Researcher: The target is a DUF1801 domain-containing protein from Bacteroidota: MAKTKPTDQNVTDFINAIPHETRRKDGFFILDMMKRITGLEPVIWGPSIIGFGSYHYKYDSGHEGDAPLIAFSPRKQHQVLYVLSNFKGQEELLKKLGKYKTGKVCLYVTRLENIDLEVLEEIVQKAWDHNTK

The starting nanobody, numbered sequentially along its chain, is: QVQLQESGGGLVQPGGSLRLSCAASGYTDNPYRMNWVRQAPGEGREWVSGIYVIGGITYYADSVKGRFTIARDNVKNTLYLLMDSLKSDDTAVYYCARRVRVSRNELGFDYWGQGTQVTVSS

Backbone model:
């Protein structure tokens, strides 16, 4: 995400082109959720990251760039959600979520049917609130 | 404004099948999430199954997994519950509930139907 840039690619066309039916349908669900939470239109960053909002970063090394405030990426094996902002209560919500994996800033979900979507919405809402304060 | 009406209940023997329907009357709504909930005599309400309109993602209580199927007819905006392998424990009044969109970015409160009786008896 750090070196990806926004594009003019149409988000609906991108998701519709995903061949895996579950990935495609889950993608539209996440798209709707994040549009509703943020009130923003999505932008595709790089080849596959559907992002909402943007912020500028600059590391002590001098490396700088832009990134979305929250985002997701429908991948071949799972959805990647860029929503782990270390907000208050994050770990407690993750314990209630269902079947998932995490990276440093990423939440990985193979199928939305394997998680509680009300808990997911709370995670996304809190990440958005945290990242926009 | 929107009134939900369940139908398709009745008396059936153990092992039998029923298909419940839930139709909206009045003005056309814009549903977001739909659920089936049941209440057995003398008990509280128990969530049975749910579906999200966008994505078609379905969920089931453990007590009904593999026996019940929730489905939505997008054209008729009608919710169904196909119940197979019915047991006496499934005897209850079955309600549908739905949450609708109020605007592009806003969801409303849940609306409930009037219920339909399912009785599983030998």
């Amino acid at each position: 995400m750090a070196k990806t840039k926004p594009t003019d690619q149409n988000v609906t066309d991108f998701i519709n082109a995903i061949p895996h039916e579950t990935r495609r349908k889950d993608g539209f669900f996440i798209l709707d959720m994040m549009k509703r939470i943020t009130g923003l239109e999505p932008v595709i960053w790089g080849p596959s990251i559907i992002g909402f909002g943007s912020y500028h970063y600059k590391y002590d090394s001098g490396h700088e760039g832009d990134a979305p405030l929250i985002a997701f990426s429908p991948r071949k094996q799972h959805q990647v959600l860029y929503v782990l902002s270390n907000f208050k209560g994050q770990e407690e919500l993750l314990k209630k979520l269902g079947k998932y994996k995490t990276g440093k800033v990423c939440l990985y979900v193979t199928r939305l049917e394997n998680i509680d979507l009300e808990v997911l919405e709370e995670i996304v809402q809190k990440a958005w609130d945290h990242n926009t304060k | 404004q929107v009134q939900l009406q369940e139908s398709g209940g009745g008396l059936v023997q153990p092992g039998g099948s029923l298909r419940l329907s839930c139709a909206a009357s009045g003005y056309t709504d814009n549903p977001y999430r739909m659920n089936w909930v049941r209440q057995a005599p003398g008990e509280g309400r128990e969530w049975v199954s749910g579906i999200y309109v966008i994505g078609g993602i379905t969920y089931y209580a453990d007590s009904v997994k593999g026996r019940f199927t929730i489905a939505r007819d997008n054209v008729k905006n009608t919710l169904y519950l196909l119940m197979d392998s019915l047991k006496s424990d499934d005897t209850a009044v079955y309600y549908c509930a739905r949450r609708v969109r109020v605007s592009r970015n806003e969801l409303g409160f849940d609306y409930w139907g009037q219920g339909t009786q399912v009785t599983v008896s030998s």

Modeller: Every structure and every effect on binding here comes from computation, with no experiment behind it.

Researcher: The first trial gives the binder aspartate in place of Gly55 and glutamate in place of Arg104. Gly55 grazes the target's Lys25, and Arg104 its Lys35 and Glu41. What happens?

Modeller: Computed binding drops sharply, and no reliable pose emerges. Adding acids near target lysines is apparently not enough. The starting design stays as the template, the design each trial builds on.

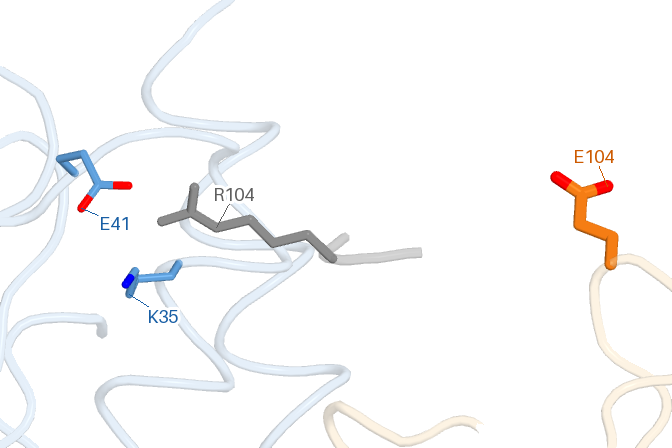
Glutamate in place of Arg104 is overlaid on the template's pose near target Lys35 and Glu41, with the old side chain gray, the new one orange and target residues blue. Only one of the repeated predictions is pictured each time, with dashes for its possible hydrogen bonds; the description keeps to bonds found in a majority of the models.

Researcher: What about isoleucine in place of Val102 and glycine in place of Asn105, both in CDR3? Val102 has no steady contact, while Asn105 brushes target Lys35, Arg36 and Gly39.

Modeller: The predicted loss is large, with no dependable pose. Such faint contacts don't explain it, though glycine may loosen the loop.

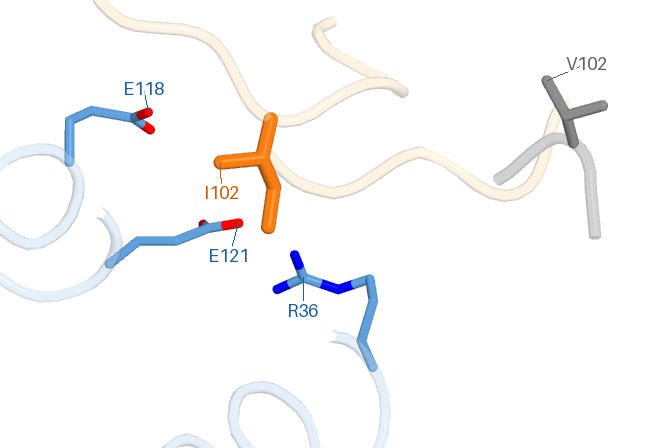
Isoleucine in place of Val102 is overlaid near target Arg36, Glu118 and Glu121.

Researcher: Next come valine in place of Tyr59 and tryptophan in place of Leu107. Tyr59, in CDR2, hydrogen-bonds to the target backbone at Leu112 and Ile115 and lies against Glu113 and Leu117. Leu107 rests on target Arg36.

Modeller: The pair is predicted to weaken binding greatly, leaving the binder's placement uncertain. Valine's side chain cannot make those hydrogen bonds, but the bulky tryptophan could also contribute.

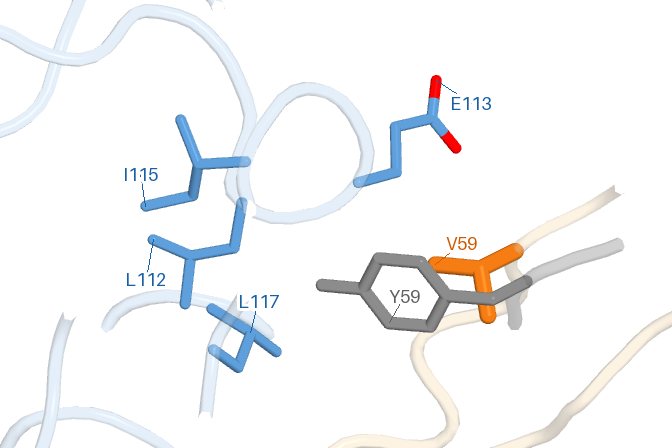
Valine in place of Tyr59 is shown with target Leu112, Glu113, Ile115 and Leu117.

Researcher: And valine in place of Tyr52, with alanine in place of Gly55? Tyr52 lies against target Phe29 and Leu117 and hydrogen-bonds to Glu118; Gly55 skims target Lys25.

Modeller: Computed binding falls steeply, without a clear pose. Valine probably cannot span that hydrophobic patch, and it has no hydroxyl for the glutamate. Alanine's share is unknown.

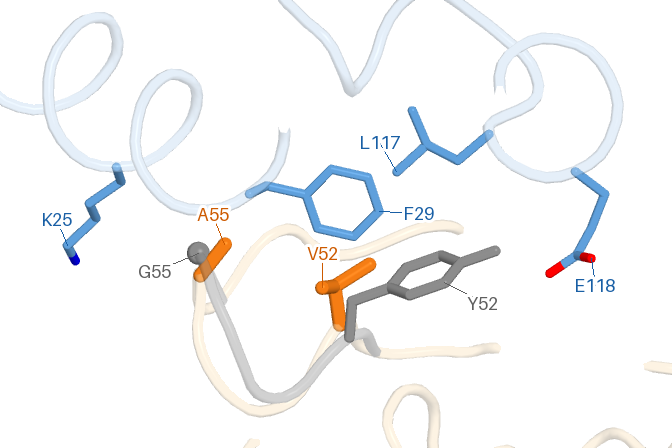
Valine in place of Tyr52 and alanine in place of Gly55 are overlaid near target Lys25, Phe29, Leu117 and Glu118.

Researcher: How about aspartate in place of Gly55, by target Lys25, and proline in place of Arg101? That CDR3 arginine forms a salt bridge with target Asp32 but sits near the target's similarly charged Arg36.

Modeller: There is a large predicted loss and no trustworthy pose. Losing the salt bridge may outweigh any relief from repulsion, and either substitution could distort its loop.

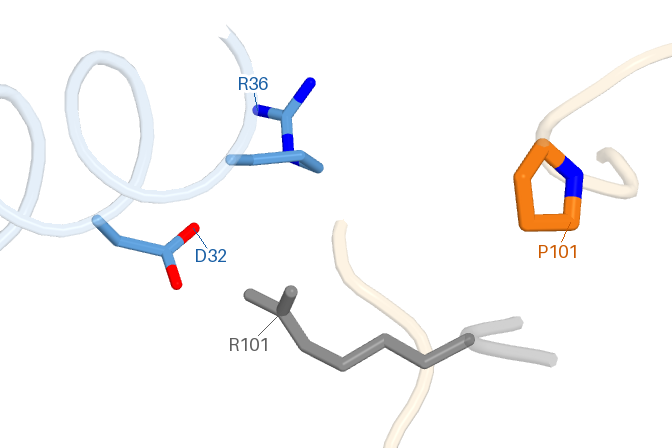
Proline in place of Arg101 is overlaid near target Asp32 and Arg36.

Researcher: Now CDR2 takes tryptophan in place of Val53 and valine in place of Ile54. Val53 has no stable contact, whereas Ile54 nestles against target Phe28, Phe29 and Asp32.

Modeller: Computed binding goes far down, and the pose is unresolved. Tryptophan might crowd the loop, but its effect cannot be separated from the valine's.

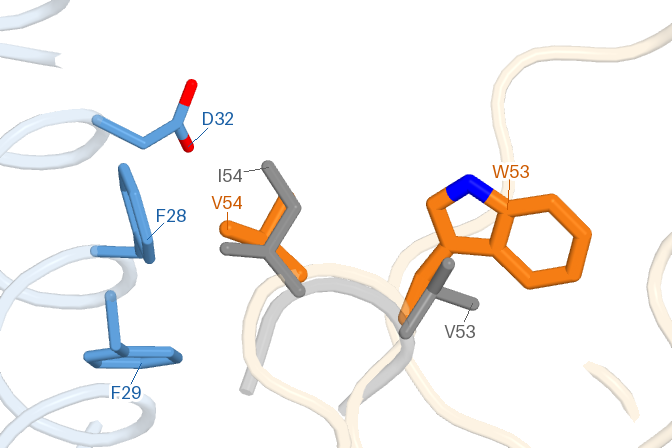
Valine in place of Ile54 and tryptophan in place of Val53 appear with target Phe28, Phe29 and Asp32.

Researcher: What does glutamine in place of both Arg104 and Leu107 do? The arginine lightly touches target Lys35 and Glu41, and the leucine leans on target Arg36.

Modeller: It is predicted to weaken binding substantially, with no settled pose. Polar glutamine may be a poor replacement for leucine against Arg36's hydrocarbon stem, although the binder also gives up a positive charge.

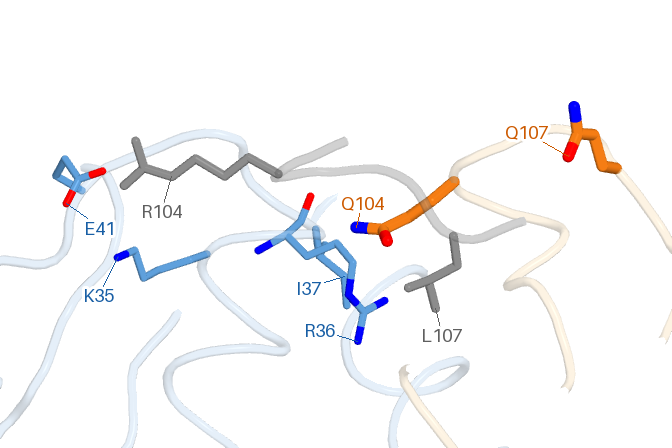
Glutamines in place of Arg104 and Leu107 are overlaid near target Lys35, Arg36, Ile37 and Glu41.

Researcher: Then there is serine in place of Arg33, with lysine in place of Glu106. Arg33, in CDR1, makes a salt bridge with target Glu118; Glu106 has no regular target partner.

Modeller: A large predicted loss follows, and the binder cannot be placed reliably. Removing the salt bridge is a plausible cause, though the charge reversal in CDR3 may matter too.

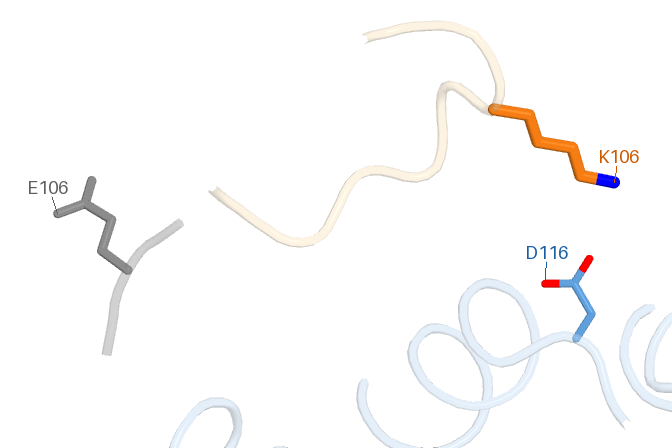
Lysine in place of Glu106 is overlaid near target Asp116.

Researcher: What if valine in place of Ile54 comes with aspartate in place of Asn105? Ile54 contacts target Phe28, Phe29 and Asp32, and Asn105 only skirts target Lys35, Arg36 and Gly39.

Modeller: Computed binding plunges, and no pose is well defined. The new negative charge might disturb CDR3, but the contacts don't reveal which substitution is responsible.

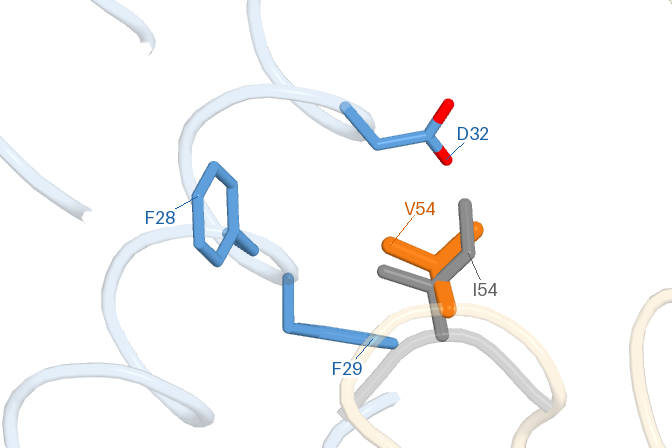
Valine in place of Ile54 is shown beside target Phe28, Phe29 and Asp32.

Researcher: What about tryptophan in place of Tyr32 and tyrosine in place of Gly55? Tyr32 rests against target Arg36 and hydrogen-bonds to it, while Gly55 just reaches target Lys25.

Modeller: Computed binding goes down heavily, with no convincing pose. Tryptophan lacks tyrosine's hydroxyl, and the CDR2 loop may need glycine's small size or backbone freedom.

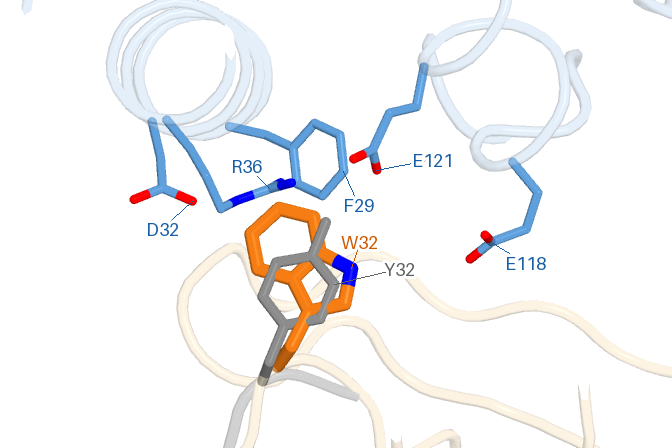
Tryptophan in place of Tyr32 is overlaid near target Phe29, Asp32, Arg36, Glu118 and Glu121.

Researcher: CDR3 now gets threonine in place of Val100 and serine in place of Asn105. Val100 has no lasting contact, and Asn105 grazes target Lys35, Arg36 and Gly39.

Modeller: These are predicted to weaken binding severely, and the pose becomes uncertain. Both changes are chemically modest, and the contacts offer no explanation.

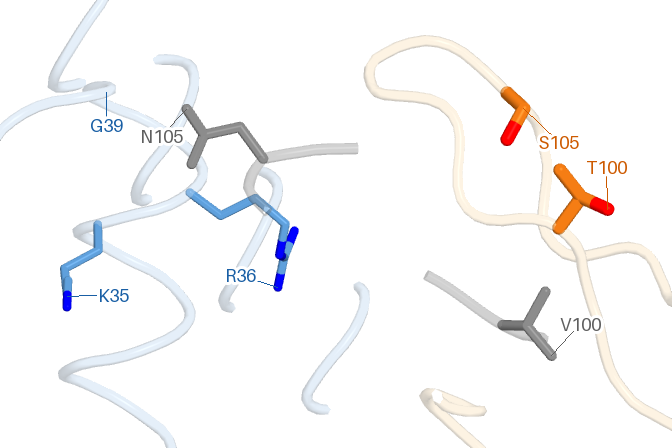
Serine in place of Asn105 and threonine in place of Val100 are overlaid near target Lys35, Arg36 and Gly39.

Researcher: And glutamate in place of Tyr52, with tyrosine in place of Arg104? Tyr52 covers target Phe29 and Leu117 and hydrogen-bonds to Glu118; Arg104 brushes target Lys35 and Glu41.

Modeller: The result is a large predicted loss, without a reliable pose. Glutamate would put a negative charge on a hydrophobic patch beside the acidic Glu118, a likely mismatch. The new tyrosine may add to the cost.

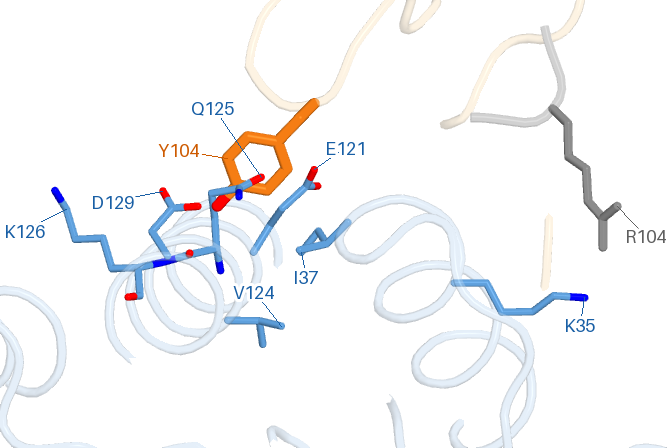
Tyrosine in place of Arg104 is overlaid near target Lys35, Ile37, Glu121 and Gln125.

Researcher: Next are lysine in place of Tyr59 and proline in place of Val102. Tyr59 hydrogen-bonds to the target backbone at Leu112 and Ile115 and rests on Glu113 and Leu117. Val102 has no regular partner.

Modeller: Computed binding goes up, and this design becomes the template. Lys59 keeps the tyrosine's contacts and adds a hydrogen bond to the backbone of target Glu113. Its long stem can lie along Leu117, while its charged tip probably suits the cluster of backbone carbonyls. Pro102 settles against target Arg36 and Glu121 and may stiffen CDR3.

Other binder residues adjust too. Tyr52 now also leans on target Glu118, and Arg104 gains a salt bridge with target Glu122, though it approaches the positive Lys96. Ile54 loses touch with target Phe29, and Arg101 no longer sits close to target Arg36. Neither substitution can take sole credit.

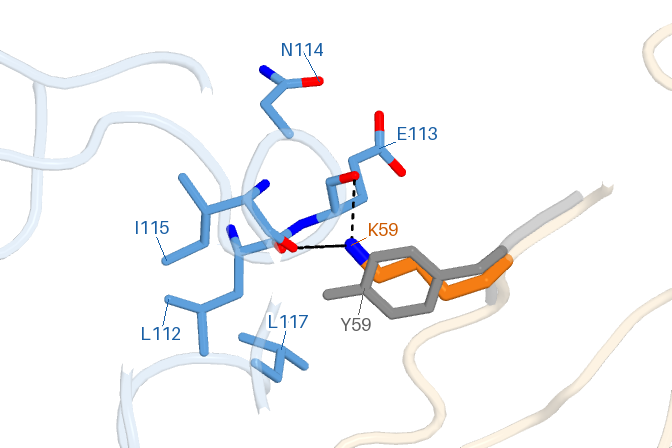
Lysine in place of Tyr59 is shown with target Leu112, Glu113, Asn114, Ile115 and Leu117.

Researcher: On that template, what about tryptophan in place of Ile54 and serine in place of Arg104? Ile54 touches target Phe28 and Asp32. Arg104 pairs with target Glu122, rests on Glu118 and lies near Lys96.

Modeller: They are predicted to weaken binding greatly, leaving no dependable pose. Tryptophan may be too large for the space by Phe28, and serine cannot keep the salt bridge.

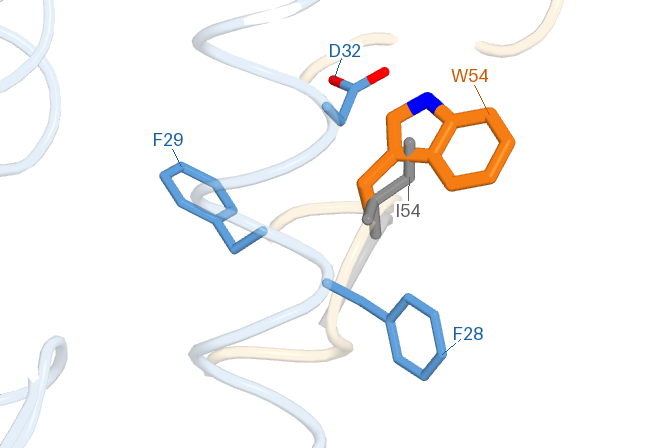
Tryptophan in place of Ile54 appears with target Phe28, Phe29 and Asp32.

Researcher: How about valine in place of Ile54 and lysine in place of Arg99? Ile54 sits against target Phe28 and Asp32, while Arg99, in CDR3, has no stable target contact.

Modeller: That gives a predicted gain, so both join Lys59 and Pro102 in the template. Val54 touches the same two residues, and Lys99 also lacks a steady partner, so these contacts don't explain the improvement. Valine here accompanies two earlier losses, which suggests that the other substitutions or the template matter.

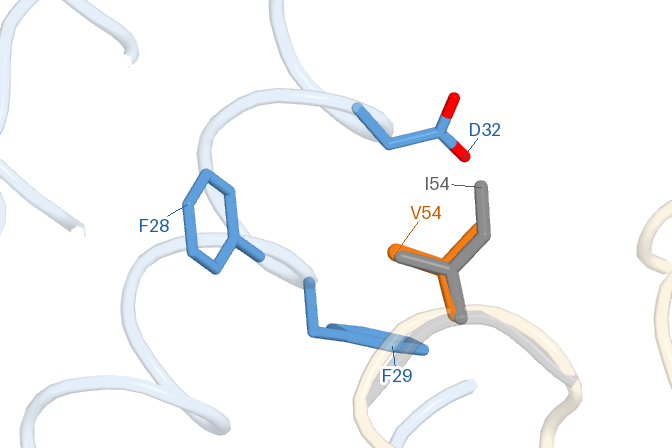
Valine in place of Ile54 is drawn with target Phe28, Phe29 and Asp32.

Researcher: Then comes aspartate in place of Gly55, with valine in place of Lys59. Gly55 skims target Lys25. Lys59 hydrogen-bonds to the target backbone at Leu112, Glu113 and Ile115 and lies along Glu113 and Leu117.

Modeller: Computed binding falls sharply, and the placement is unclear. Valine's lack of a side-chain hydrogen-bond donor is a likely cause, though every trial replacing Gly55 also fares badly.

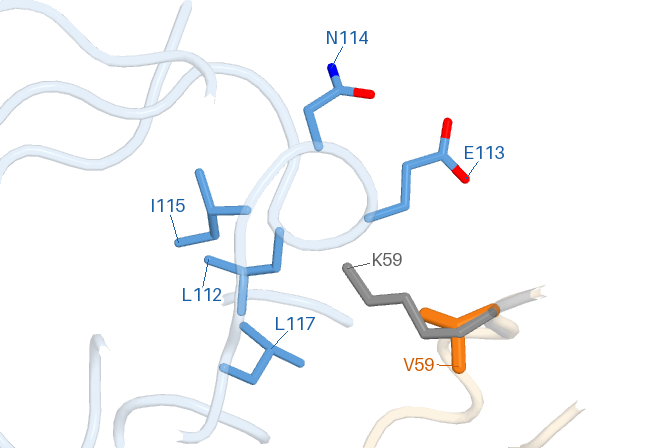
Valine in place of Lys59 is overlaid near target Leu112, Glu113, Asn114, Ile115 and Leu117.

Researcher: What about tyrosine in place of Thr58 and glutamine in place of Lys59? Thr58 just reaches target Glu113, and Lys59 holds that same backbone stretch while resting on Glu113 and Leu117.

Modeller: The predicted loss is large. Tyr58 still only grazes Glu113. Gln59 keeps the backbone hydrogen bonds but no longer rests on Glu113 or Leu117. The binder's Tyr32, which in this template touches target Phe29 and hydrogen-bonds to Glu118, trades both for a hydrogen bond to Glu121, and Val54 loses target Phe28. Hydrogen bonds alone may be insufficient at position 59, although Tyr58 could also drive the rearrangement.

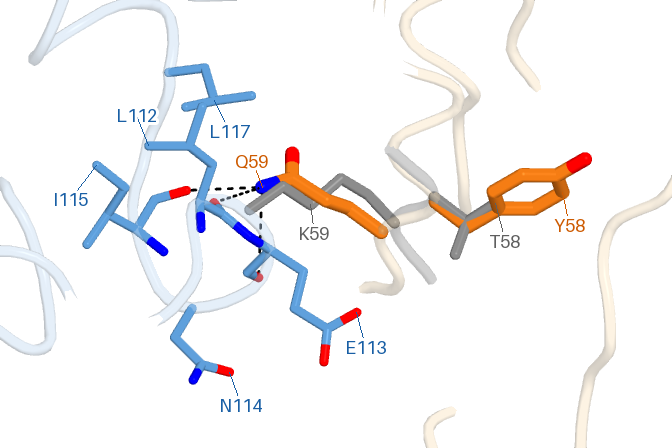
Glutamine in place of Lys59 and tyrosine in place of Thr58 appear with target Leu112, Glu113, Asn114, Ile115 and Leu117.

Researcher: And phenylalanine in place of Tyr52, with tyrosine in place of Arg104? Tyr52 lies against target Phe29, Leu117 and Glu118 and hydrogen-bonds to that glutamate. Arg104 rests on target Glu118 and bridges to Glu122, near Lys96.

Modeller: Computed binding goes far down. Phe52 keeps the ring's contacts but loses the hydrogen bond to Glu118, and the binder's Tyr32 loses its own as well. Tyr104 hydrogen-bonds to target Lys96 and leans on Val119 and Glu122, with no salt bridge. The new contacts apparently cannot make up for the lost polar interactions with the two glutamates.

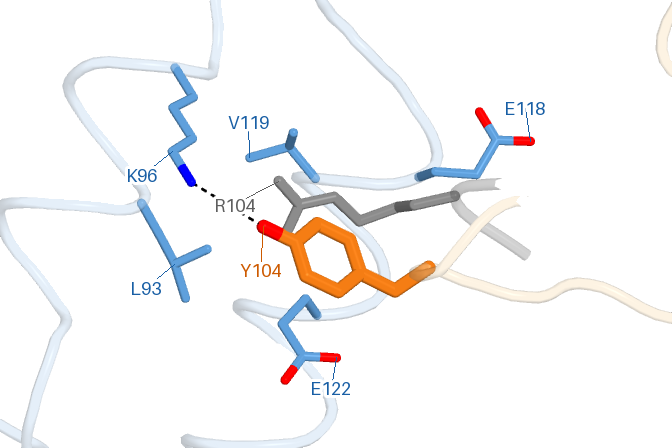
Tyrosine in place of Arg104 is shown with target Leu93, Lys96, Glu118, Val119 and Glu122.

Researcher: Which design is best overall?

Modeller: It carries valine in place of Ile54, lysine in place of both Tyr59 and Arg99, and proline in place of Val102. Its computed binding is far stronger than the starting design's, and its interface is predicted with confidence. The sequence is: QVQLQESGGGLVQPGGSLRLSCAASGYTDNPYRMNWVRQAPGEGREWVSGIYVVGGITKYADSVKGRFTIARDNVKNTLYLLMDSLKSDDTAVYYCARKVRPSRNELGFDYWGQGTQVTVSS

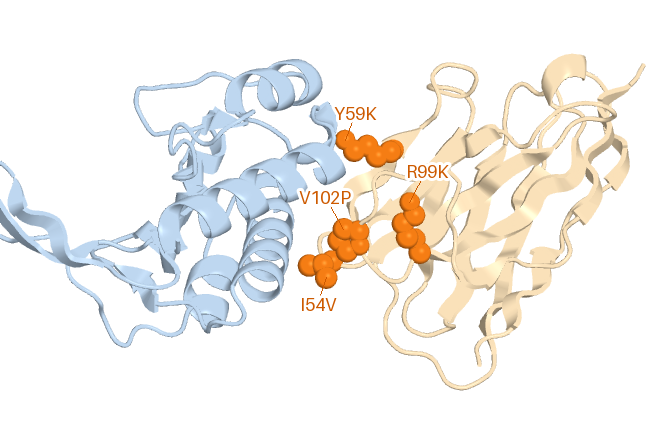
The whole final complex shows the target in pale blue and the binder in pale orange, with side chains that differ from the start as orange spheres.

Researcher: So what does this target want from a binder?

Modeller: The predictions favor hydrophobic cover from CDR2, with Tyr52 and Ile57 over target Phe29 and Leu117, and a modest aliphatic side chain at binder position 54 against target Phe28. At binder position 59 they favor a long hydrogen-bond donor, such as lysine, that reaches the target backbone at Leu112, Glu113 and Ile115 while lying against Leu117.

They also favor donors and positive charges facing the target's glutamates: the binder's Tyr32, Arg33 and Tyr52 at Glu118, and Arg104 at Glu122. Pro102 adds contact with target Arg36 and Glu121.

Predicted losses accompany removing those hydroxyls or charges, shortening the side chain at binder position 59, putting tryptophan at 53 or 54, and replacing Gly55. Because every trial pairs two substitutions, each preference at a single position remains an inference.